The surface this binder covers is a patch of β-strands bearing aromatic and other hydrophobic side chains, bordered by loops and several acidic residues. It belongs to a bacterial OB-fold domain-containing protein from Termititenax, and the sequence shown may be a single domain of it.

Target sequence: MKYTGLLILFFLTLTGCQPDRAKVVRLPELTLPAPQKISDLDKNYQRYHKNSTLIQVQGKIVYQSKALGDWAYIEDDTGMALISLVGVSPNLALPSNKVGSIITVEGRISPDDTVINEYLIVPTTYKLG

The starting design is a helical minibinder of 63 residues: SKEREELIKEAASLIARLDKKKGVSSSLARIAKRALKAFINNDSSKTRAALQVIIKKIKEALS

Predicted structure:
């Protein structure tokens, strides 16, 4: 009885380690017509989290994590914010060497009191350029 | 660590200079204080990176 449940969990773990299917998946399209300012996110992040509000920001990438490209800082004329790709689709990872590039990010707010904004932006998609 | 203490001292000194300079945006000073506080409270790759970016921006603003 319990061993049957453990076997199922074991298979799910192995399935999660399967290699890539070799197909490139296109990112979803942006759905919001215009970006908000980072200062607006700084003021309203608790409400945006509570309501699961989809937000869009546009800024320059000023730092990329060196490991798997799993987070970055972007800046606009009102501030700087953290984009976190940890636990999101593997096809959302940022390409390397994009510091200085303009990015438009669409996603949701996740509170995190260990980072400078007290929140992370968790993308559903993005567009470079 | 020694690297951590030097980074804190550099950032604090630059913020103090920024606060005394007239005509510089108060938003940069506010963001810098927030970045330093976050780094002191949680020394991580994310807070260290933010502080290093901000140190560079303050140096540019003071030059």
């Amino acid at each position: 009885m319990k061993y049957t449940g453990l076997l199922i969990l074991f298979f799910l773990t192995l399935t999660g380690c399967q290699p890539d299917r070799a197909k490139v998946v296109r990112l979803p399209e942006l759905t919001l017509p215009a970006p908000q300012k980072i200062s607006d996110l700084d003021k309203n992040y608790q409400r945006y989290h509570k309501n699961s509000t989809l937000i869009q920001v546009q800024g320059k990438i000023v730092y990329q994590s060196k490991a798997l490209g799993d987070w970055a800082y972007i800046e606009d004329d009102t501030g700087m914010a953290l984009i976190s790709l940890v636990g999101v689709s593997p096809n959302l990872a940022l390409p390397s060497n994009k510091v200085g590039s303009i990015i438009t990010v669409e996603g949701r707010i996740s509170p995190d009191d260990t980072v400078i904004n007290e929140y992370l932006i968790v993308p559903t998609t993005y567009k470079l350029g | 660590s020694k690297e951590r203490e030097e980074l804190i001292k550099e950032a604090a000194s630059l913020i103090a200079r920024l606060d005394k300079k007239k005509g510089v945006s108060s938003s940069l000073a506010r963001i810098a204080k927030r970045a330093l506080k976050a780094f002191i409270n949680n020394d991580s790759s994310k807070t260290r990176a933010a502080l290093q970016v901000i140190i560079k921006k303050i140096k540019e603003a003071l030059s």

All structures and outcomes here come from computational predictions of the interface, with nothing measured.

At the outset, binder helix 3 lies across the strands, meeting target Y63, W71, Y73 and M80, while helix 2 reaches target D42 and I116. Each trial makes replacements in the parent, the best design so far. Residues belong to the binder unless marked as the target's.

With I31V, A38W and K57R, is predicted binding stronger or weaker? Much weaker, and the binder cannot be placed reliably. In the parent, I31 grazes target T78 and G79, A38 rests against target I116, and K57 forms a salt bridge with target E75. Tryptophan may be too bulky for the alanine's space, though no replacement is tested alone.

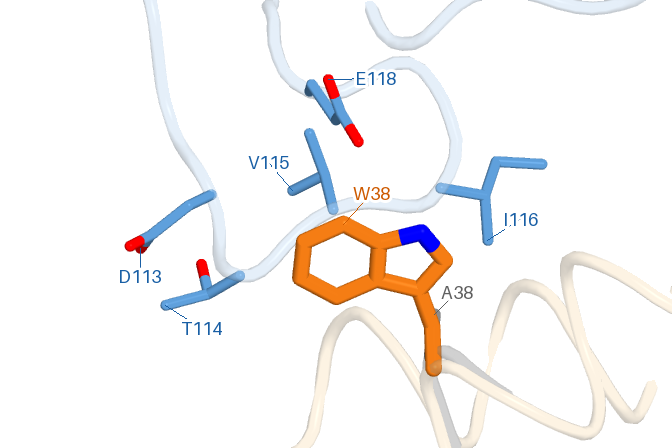
A38W beside target residues D113 to I116 and E118, with the old side chain gray, the new one orange and the target's residues blue. Each close-up shows one of several predicted models, with close polar atoms joined by dashes; the text follows the consensus of the predictions, so the two can differ.

Do R34N, A49Y and A50K help or hurt in the model? They hurt badly, leaving no dependable complex. Asparagine lacks the charge that pairs R34 with target D42. A49 sits against target Y63 and W71, and A50 against target Y73 and I116, so much larger side chains could push helix 3 away.

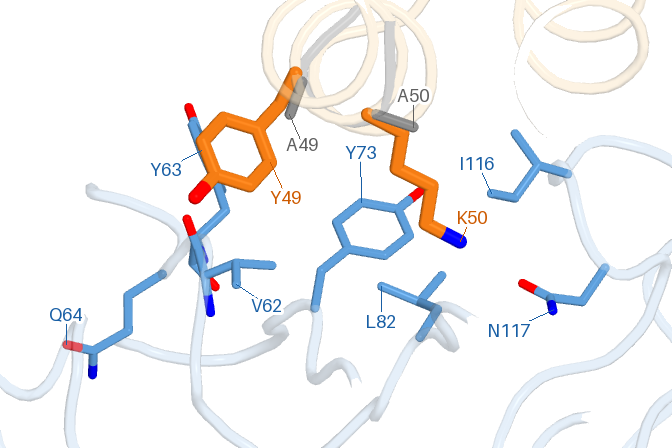
A49Y and A50K, laid onto the parent's pose, near target Y63, Y73 and I116.

Where does N41K stand relative to the parent? Ahead in predicted binding, so it is carried forward. The asparagine, in helix 2, has no steady partner, whereas lysine just reaches target D113. A long, positive side chain plausibly gains some attraction to this acidic loop residue.

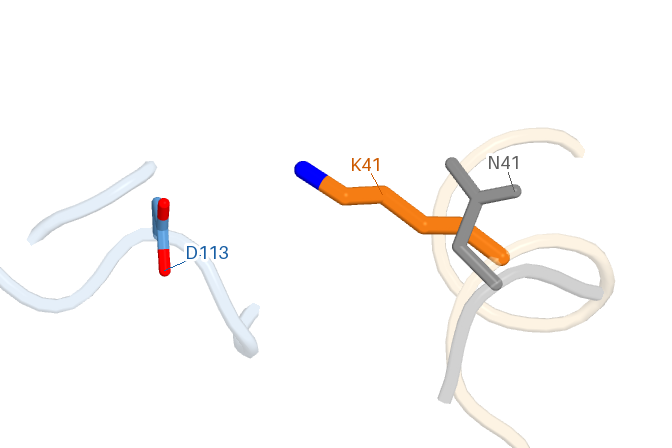
N41K beside target D113.

Should we expect stronger or weaker binding from N42K, D43G and K46Q? Far weaker, with no trustworthy placement. The parent's N42 hydrogen-bonds to the backbone of target T114, while K46 lies against target W71, L82 and V115 and makes a backbone hydrogen bond to target Y73. D43 has no steady contact, but glycine might loosen the binder's loop. Any of the three could contribute.

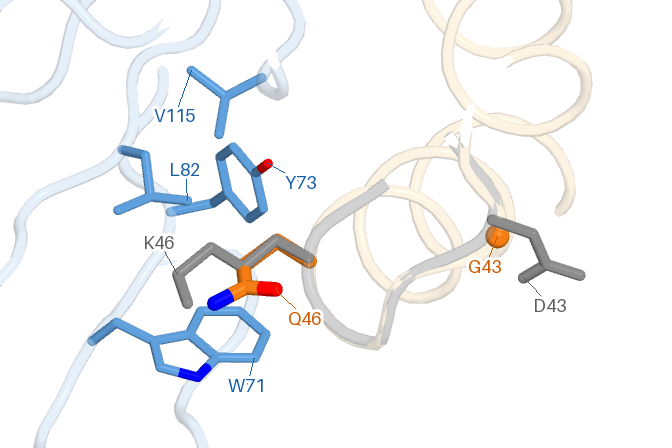
K46Q and D43G with target W71, Y73, L82 and V115.

Does combining R30Q, K41N and S45V help or hurt? It hurts predicted binding. Valine meets target W71 more fully than serine does, but light contacts with target T78 and D113 disappear, and R34 leaves target I116. Undoing the favorable lysine at 41 probably explains part of the loss.

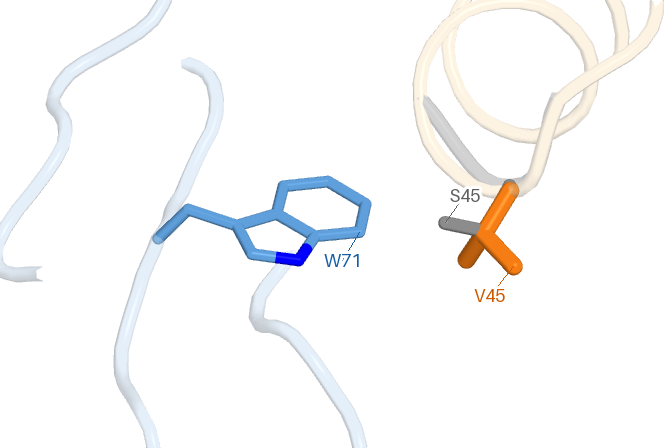
S45V beside target W71.

Where do R17K, N42K and K46P leave the design? Behind the parent, as computed. Position 17, in helix 1, has no steady contact either way, and K42 trades a hydrogen bond for packing against target T114. Proline retains the contacts with target W71 and Y73 but gives up target L82 and V115, while V53 loses target V62. These losses may outweigh the gains, which include a salt bridge from K41 to target D113.

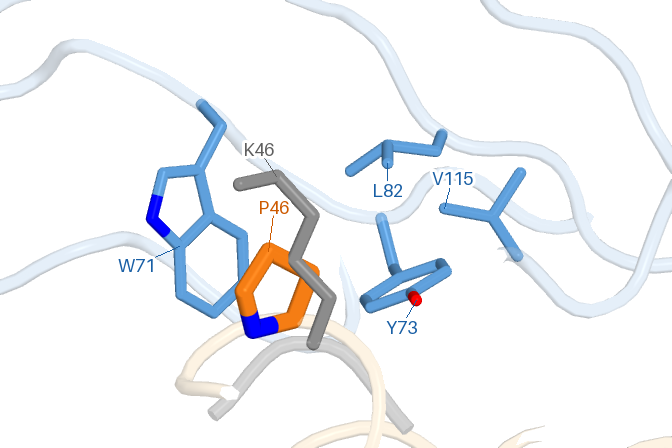
K46P among target W71, Y73, L82 and V115.

Is modelled binding stronger or weaker with S27N, R30L and A50D? Much weaker, and no convincing complex emerges. S27 and R30 only skim the target loop around T78. The likelier cause is A50D, which would press a charge against target Y73 and I116, where shedding its water would be costly.

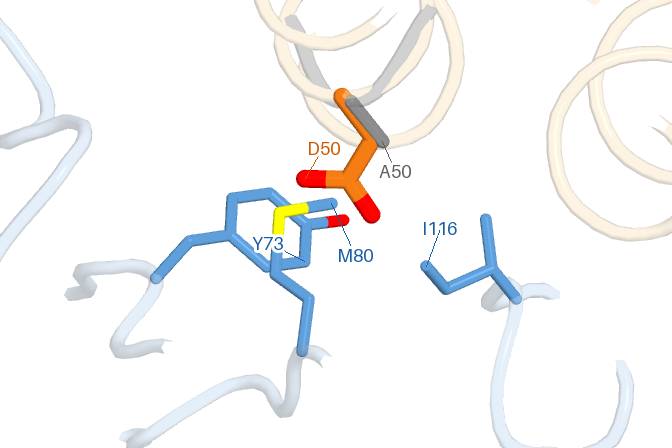
A50D, laid onto the parent's pose, near target Y73, M80 and I116.

Does K46E alone help or hurt? It hurts greatly in the prediction, and the binder's position becomes uncertain. Lysine's long hydrocarbon stem lies along target W71, L82 and V115. Glutamate is shorter and brings a negative charge toward an already acidic surface, which this particular parent seems unable to accommodate.

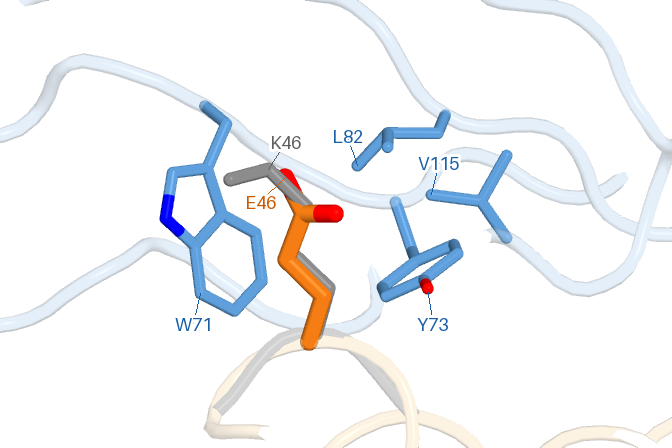
K46E, laid onto the parent's pose, among target W71, Y73, L82 and V115.

How does I31N compare with the parent? About level in predicted binding, so the parent stays. Isoleucine rests on target G79, while asparagine lightly brushes target T78, G79 and M80. This spot on helix 2 apparently does not demand a hydrophobic side chain.

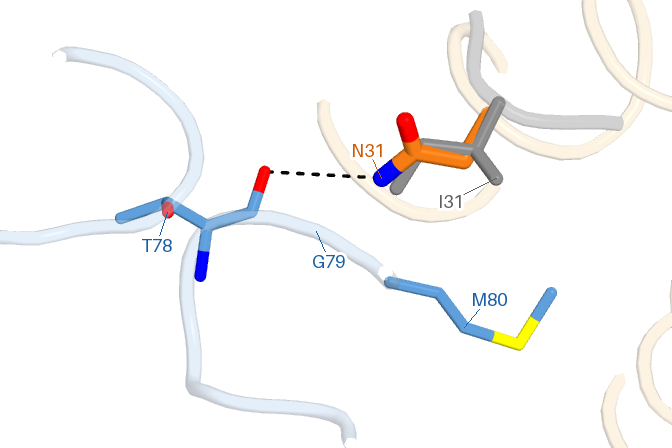
I31N beside target T78, G79 and M80.

Which word fits predicted binding after S26P, S27T and R34K: stronger or weaker? Stronger, and all three are kept. Threonine, with its extra methyl group, settles against target T78, and I31 gains target M80. K34 only grazes target D42 and I116, where arginine makes a salt bridge and a closer contact, respectively. P26 has no steady partner but may stabilize the start of helix 2. The credit cannot be divided among them.

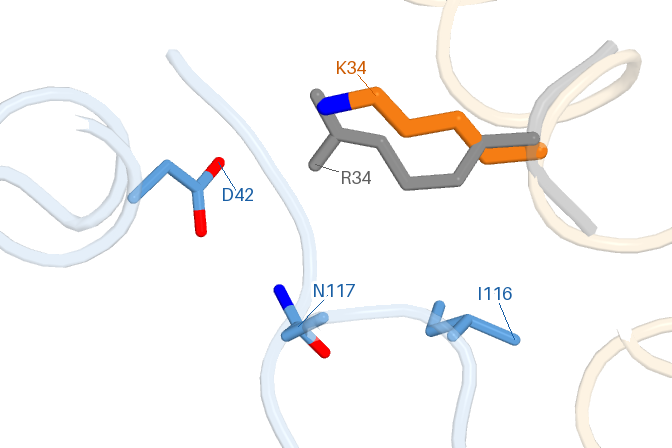
R34K near target D42, I116 and N117.

Do A38V, V53A and K57Y help or hurt? They hurt severely, with no reliable arrangement predicted. Alanine shortens the side chain that covers target V62 and Y63, tyrosine cannot keep the salt bridge to target E75, and valine may crowd target I116.

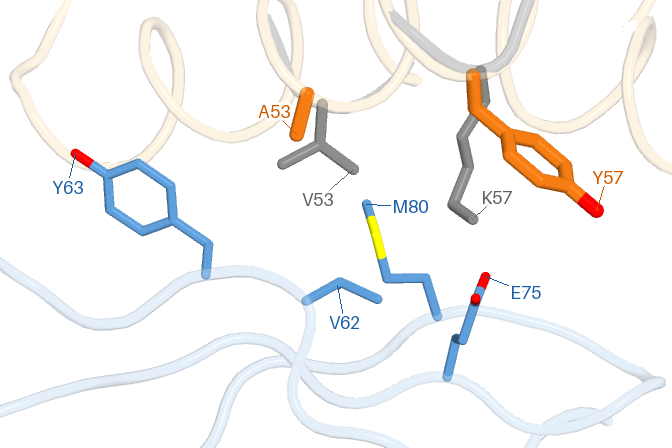
V53A and K57Y, laid onto the parent's pose, near target V62, Y63, E75 and M80.

Where would you place A38M, S45R and A49V against the parent? Behind it in computed binding. M38 adds target E118, V49 adds target Y73, and R45 skims target A67 and W71. Meanwhile, I31 loses target M80, and K41 loses a hydrogen bond to the backbone of target D113. The extra bulk may shift the binder, creating contacts at the expense of better ones.

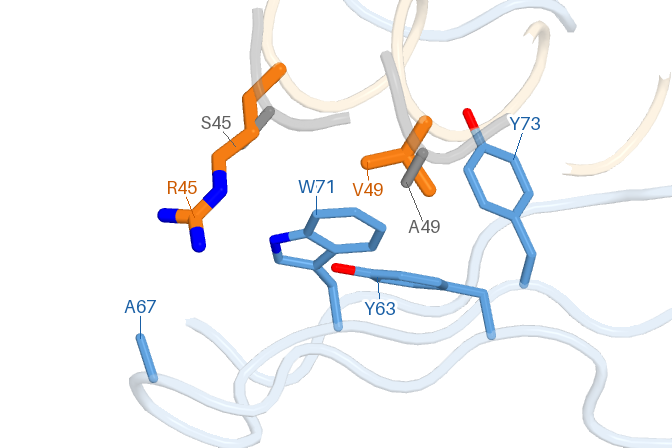
A49V and S45R near target Y63, A67, W71 and Y73.

Do I31V, N42K and S45P make predicted binding stronger or weaker? Stronger, and this variant becomes the parent. V31 still meets target G79 and M80, K42 lies more fully against target T114, and P45 keeps a light touch on target W71. T27 gains a hydrogen bond to the backbone of target D77, although I54 eases off target M80 and K57 nears the like charge of target K60. Proline may suit the start of helix 3, but its effect is not isolated.

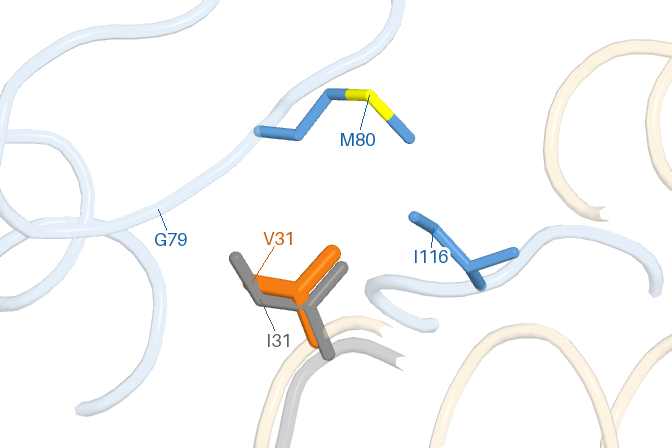
I31V near target G79, M80 and I116.

Are T27H, A35W and K57E expected to help or hurt? To hurt a great deal, with no clear docking position. Glutamate would face target E75 with repulsion in place of a salt bridge. Histidine may also disturb the fit at target D77 and T78, and tryptophan may lack room beside target I116.

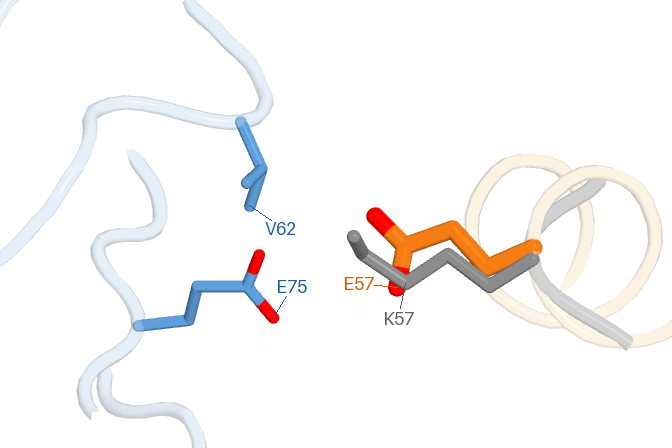
K57E, laid onto the parent's pose, near target V62 and E75.

Where does a variant with L7K, K46E and V53I stand? Roughly level in the prediction, and it is not kept. Position 7 has no steady contact. E46 holds target W71, L82 and Y73 but loses target V115, while I53 keeps target Y63 and exchanges target V62 for Y73 and M80. The replacement that was so damaging alone is tolerated here, perhaps because I53 or the intervening improvements compensate.

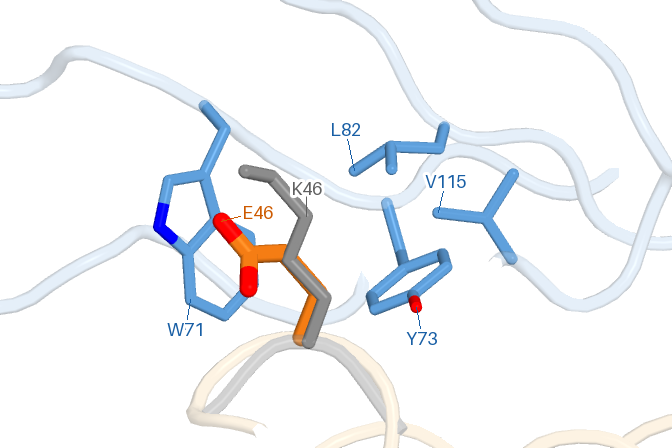
K46E among target W71, Y73, L82 and V115.

Is computed binding stronger or weaker with R30N, K34R and T47E? Far weaker. N30 loses arginine's hydrogen bond to the backbone of target T78, and the contacts of T27 with target D77 and V31 with target G79 go too. R34 preserves the salt bridge to target D42. E47 presses against target T114, while K46 loses target V115. A loosened hold on one target loop and added negative charge near the other could both matter.

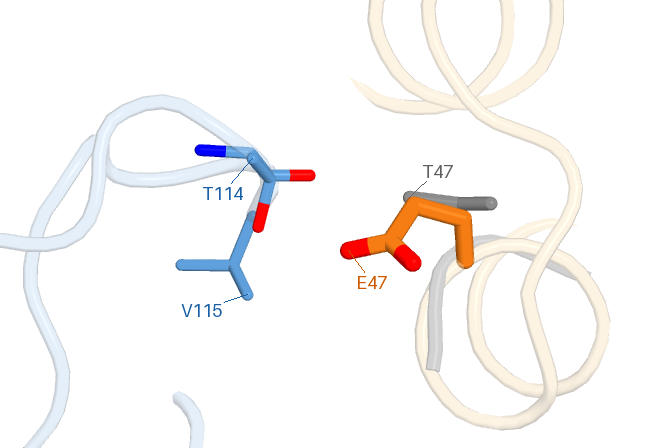
T47E beside target T114 and V115.

Does the set R30H, K46L and T47H help or hurt? It hurts sharply in the model, which finds no credible placement. Histidine may fall short of the target T78 backbone, and branched leucine may fit target W71, L82 and V115 less well than flexible lysine. H47 adds a ring where threonine only brushes target Y73 and T114.

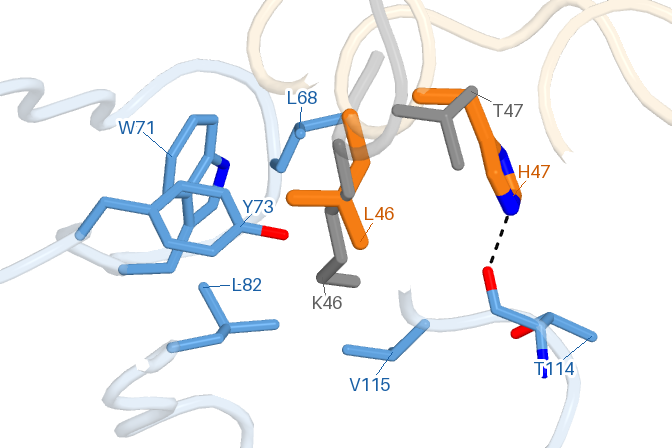
K46L and T47H near target W71, Y73, L82, T114 and V115.

How do K46P, R48E and I54A fare against the parent? They fall far behind in predicted binding, and the complex is poorly defined. Proline removes lysine's long stem and now directly follows P45, which may distort the start of helix 3. R48 has no steady partner and I54 only grazes target M80, so their contacts explain little.

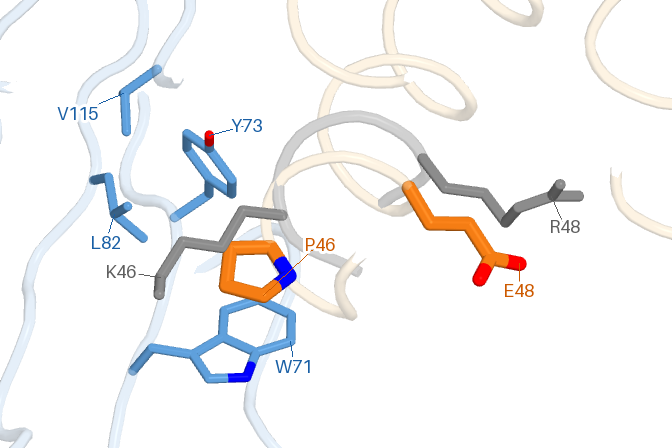
K46P and R48E with target W71, Y73, L82 and V115.

The best design carries S26P, S27T, I31V, R34K, N41K, N42K and S45P. It is predicted to bind far better than the start, with a confidently modelled interface.

Final sequence: SKEREELIKEAASLIARLDKKKGVSPTLARVAKKALKAFIKKDSPKTRAALQVIIKKIKEALS

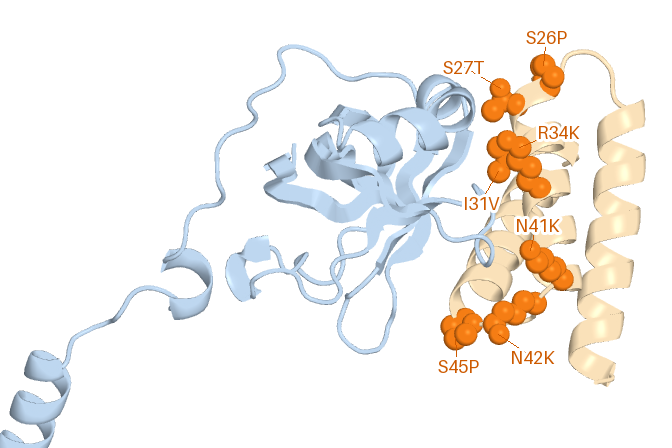
The whole final complex, with the target pale blue, the binder pale orange and side chains that differ from the start as orange spheres.

What, then, does this target want? The predictions favor a helix 3 that lies close to the strands: small alanines at 49 and 50 against target Y63, W71 and Y73, and a branched hydrophobic residue at 53. Lysine is the safest choice at 46, spanning target W71, L82 and V115, although glutamate is tolerated in one setting.

Around this core, they favor alanine at 38 against target I116, threonine at 27 and arginine at 30 for hydrogen bonds to the backbone of target D77 and T78, and lysines at 34, 41 and 57 facing target D42, D113 and E75. Position 31 is more forgiving, and K42 and the prolines at 26 and 45 succeed within combinations. The predictions discourage bulk at 38, 49 and 50, charge at 50, and loss of the lysine at 57, though these warnings rest on trials with several replacements at once.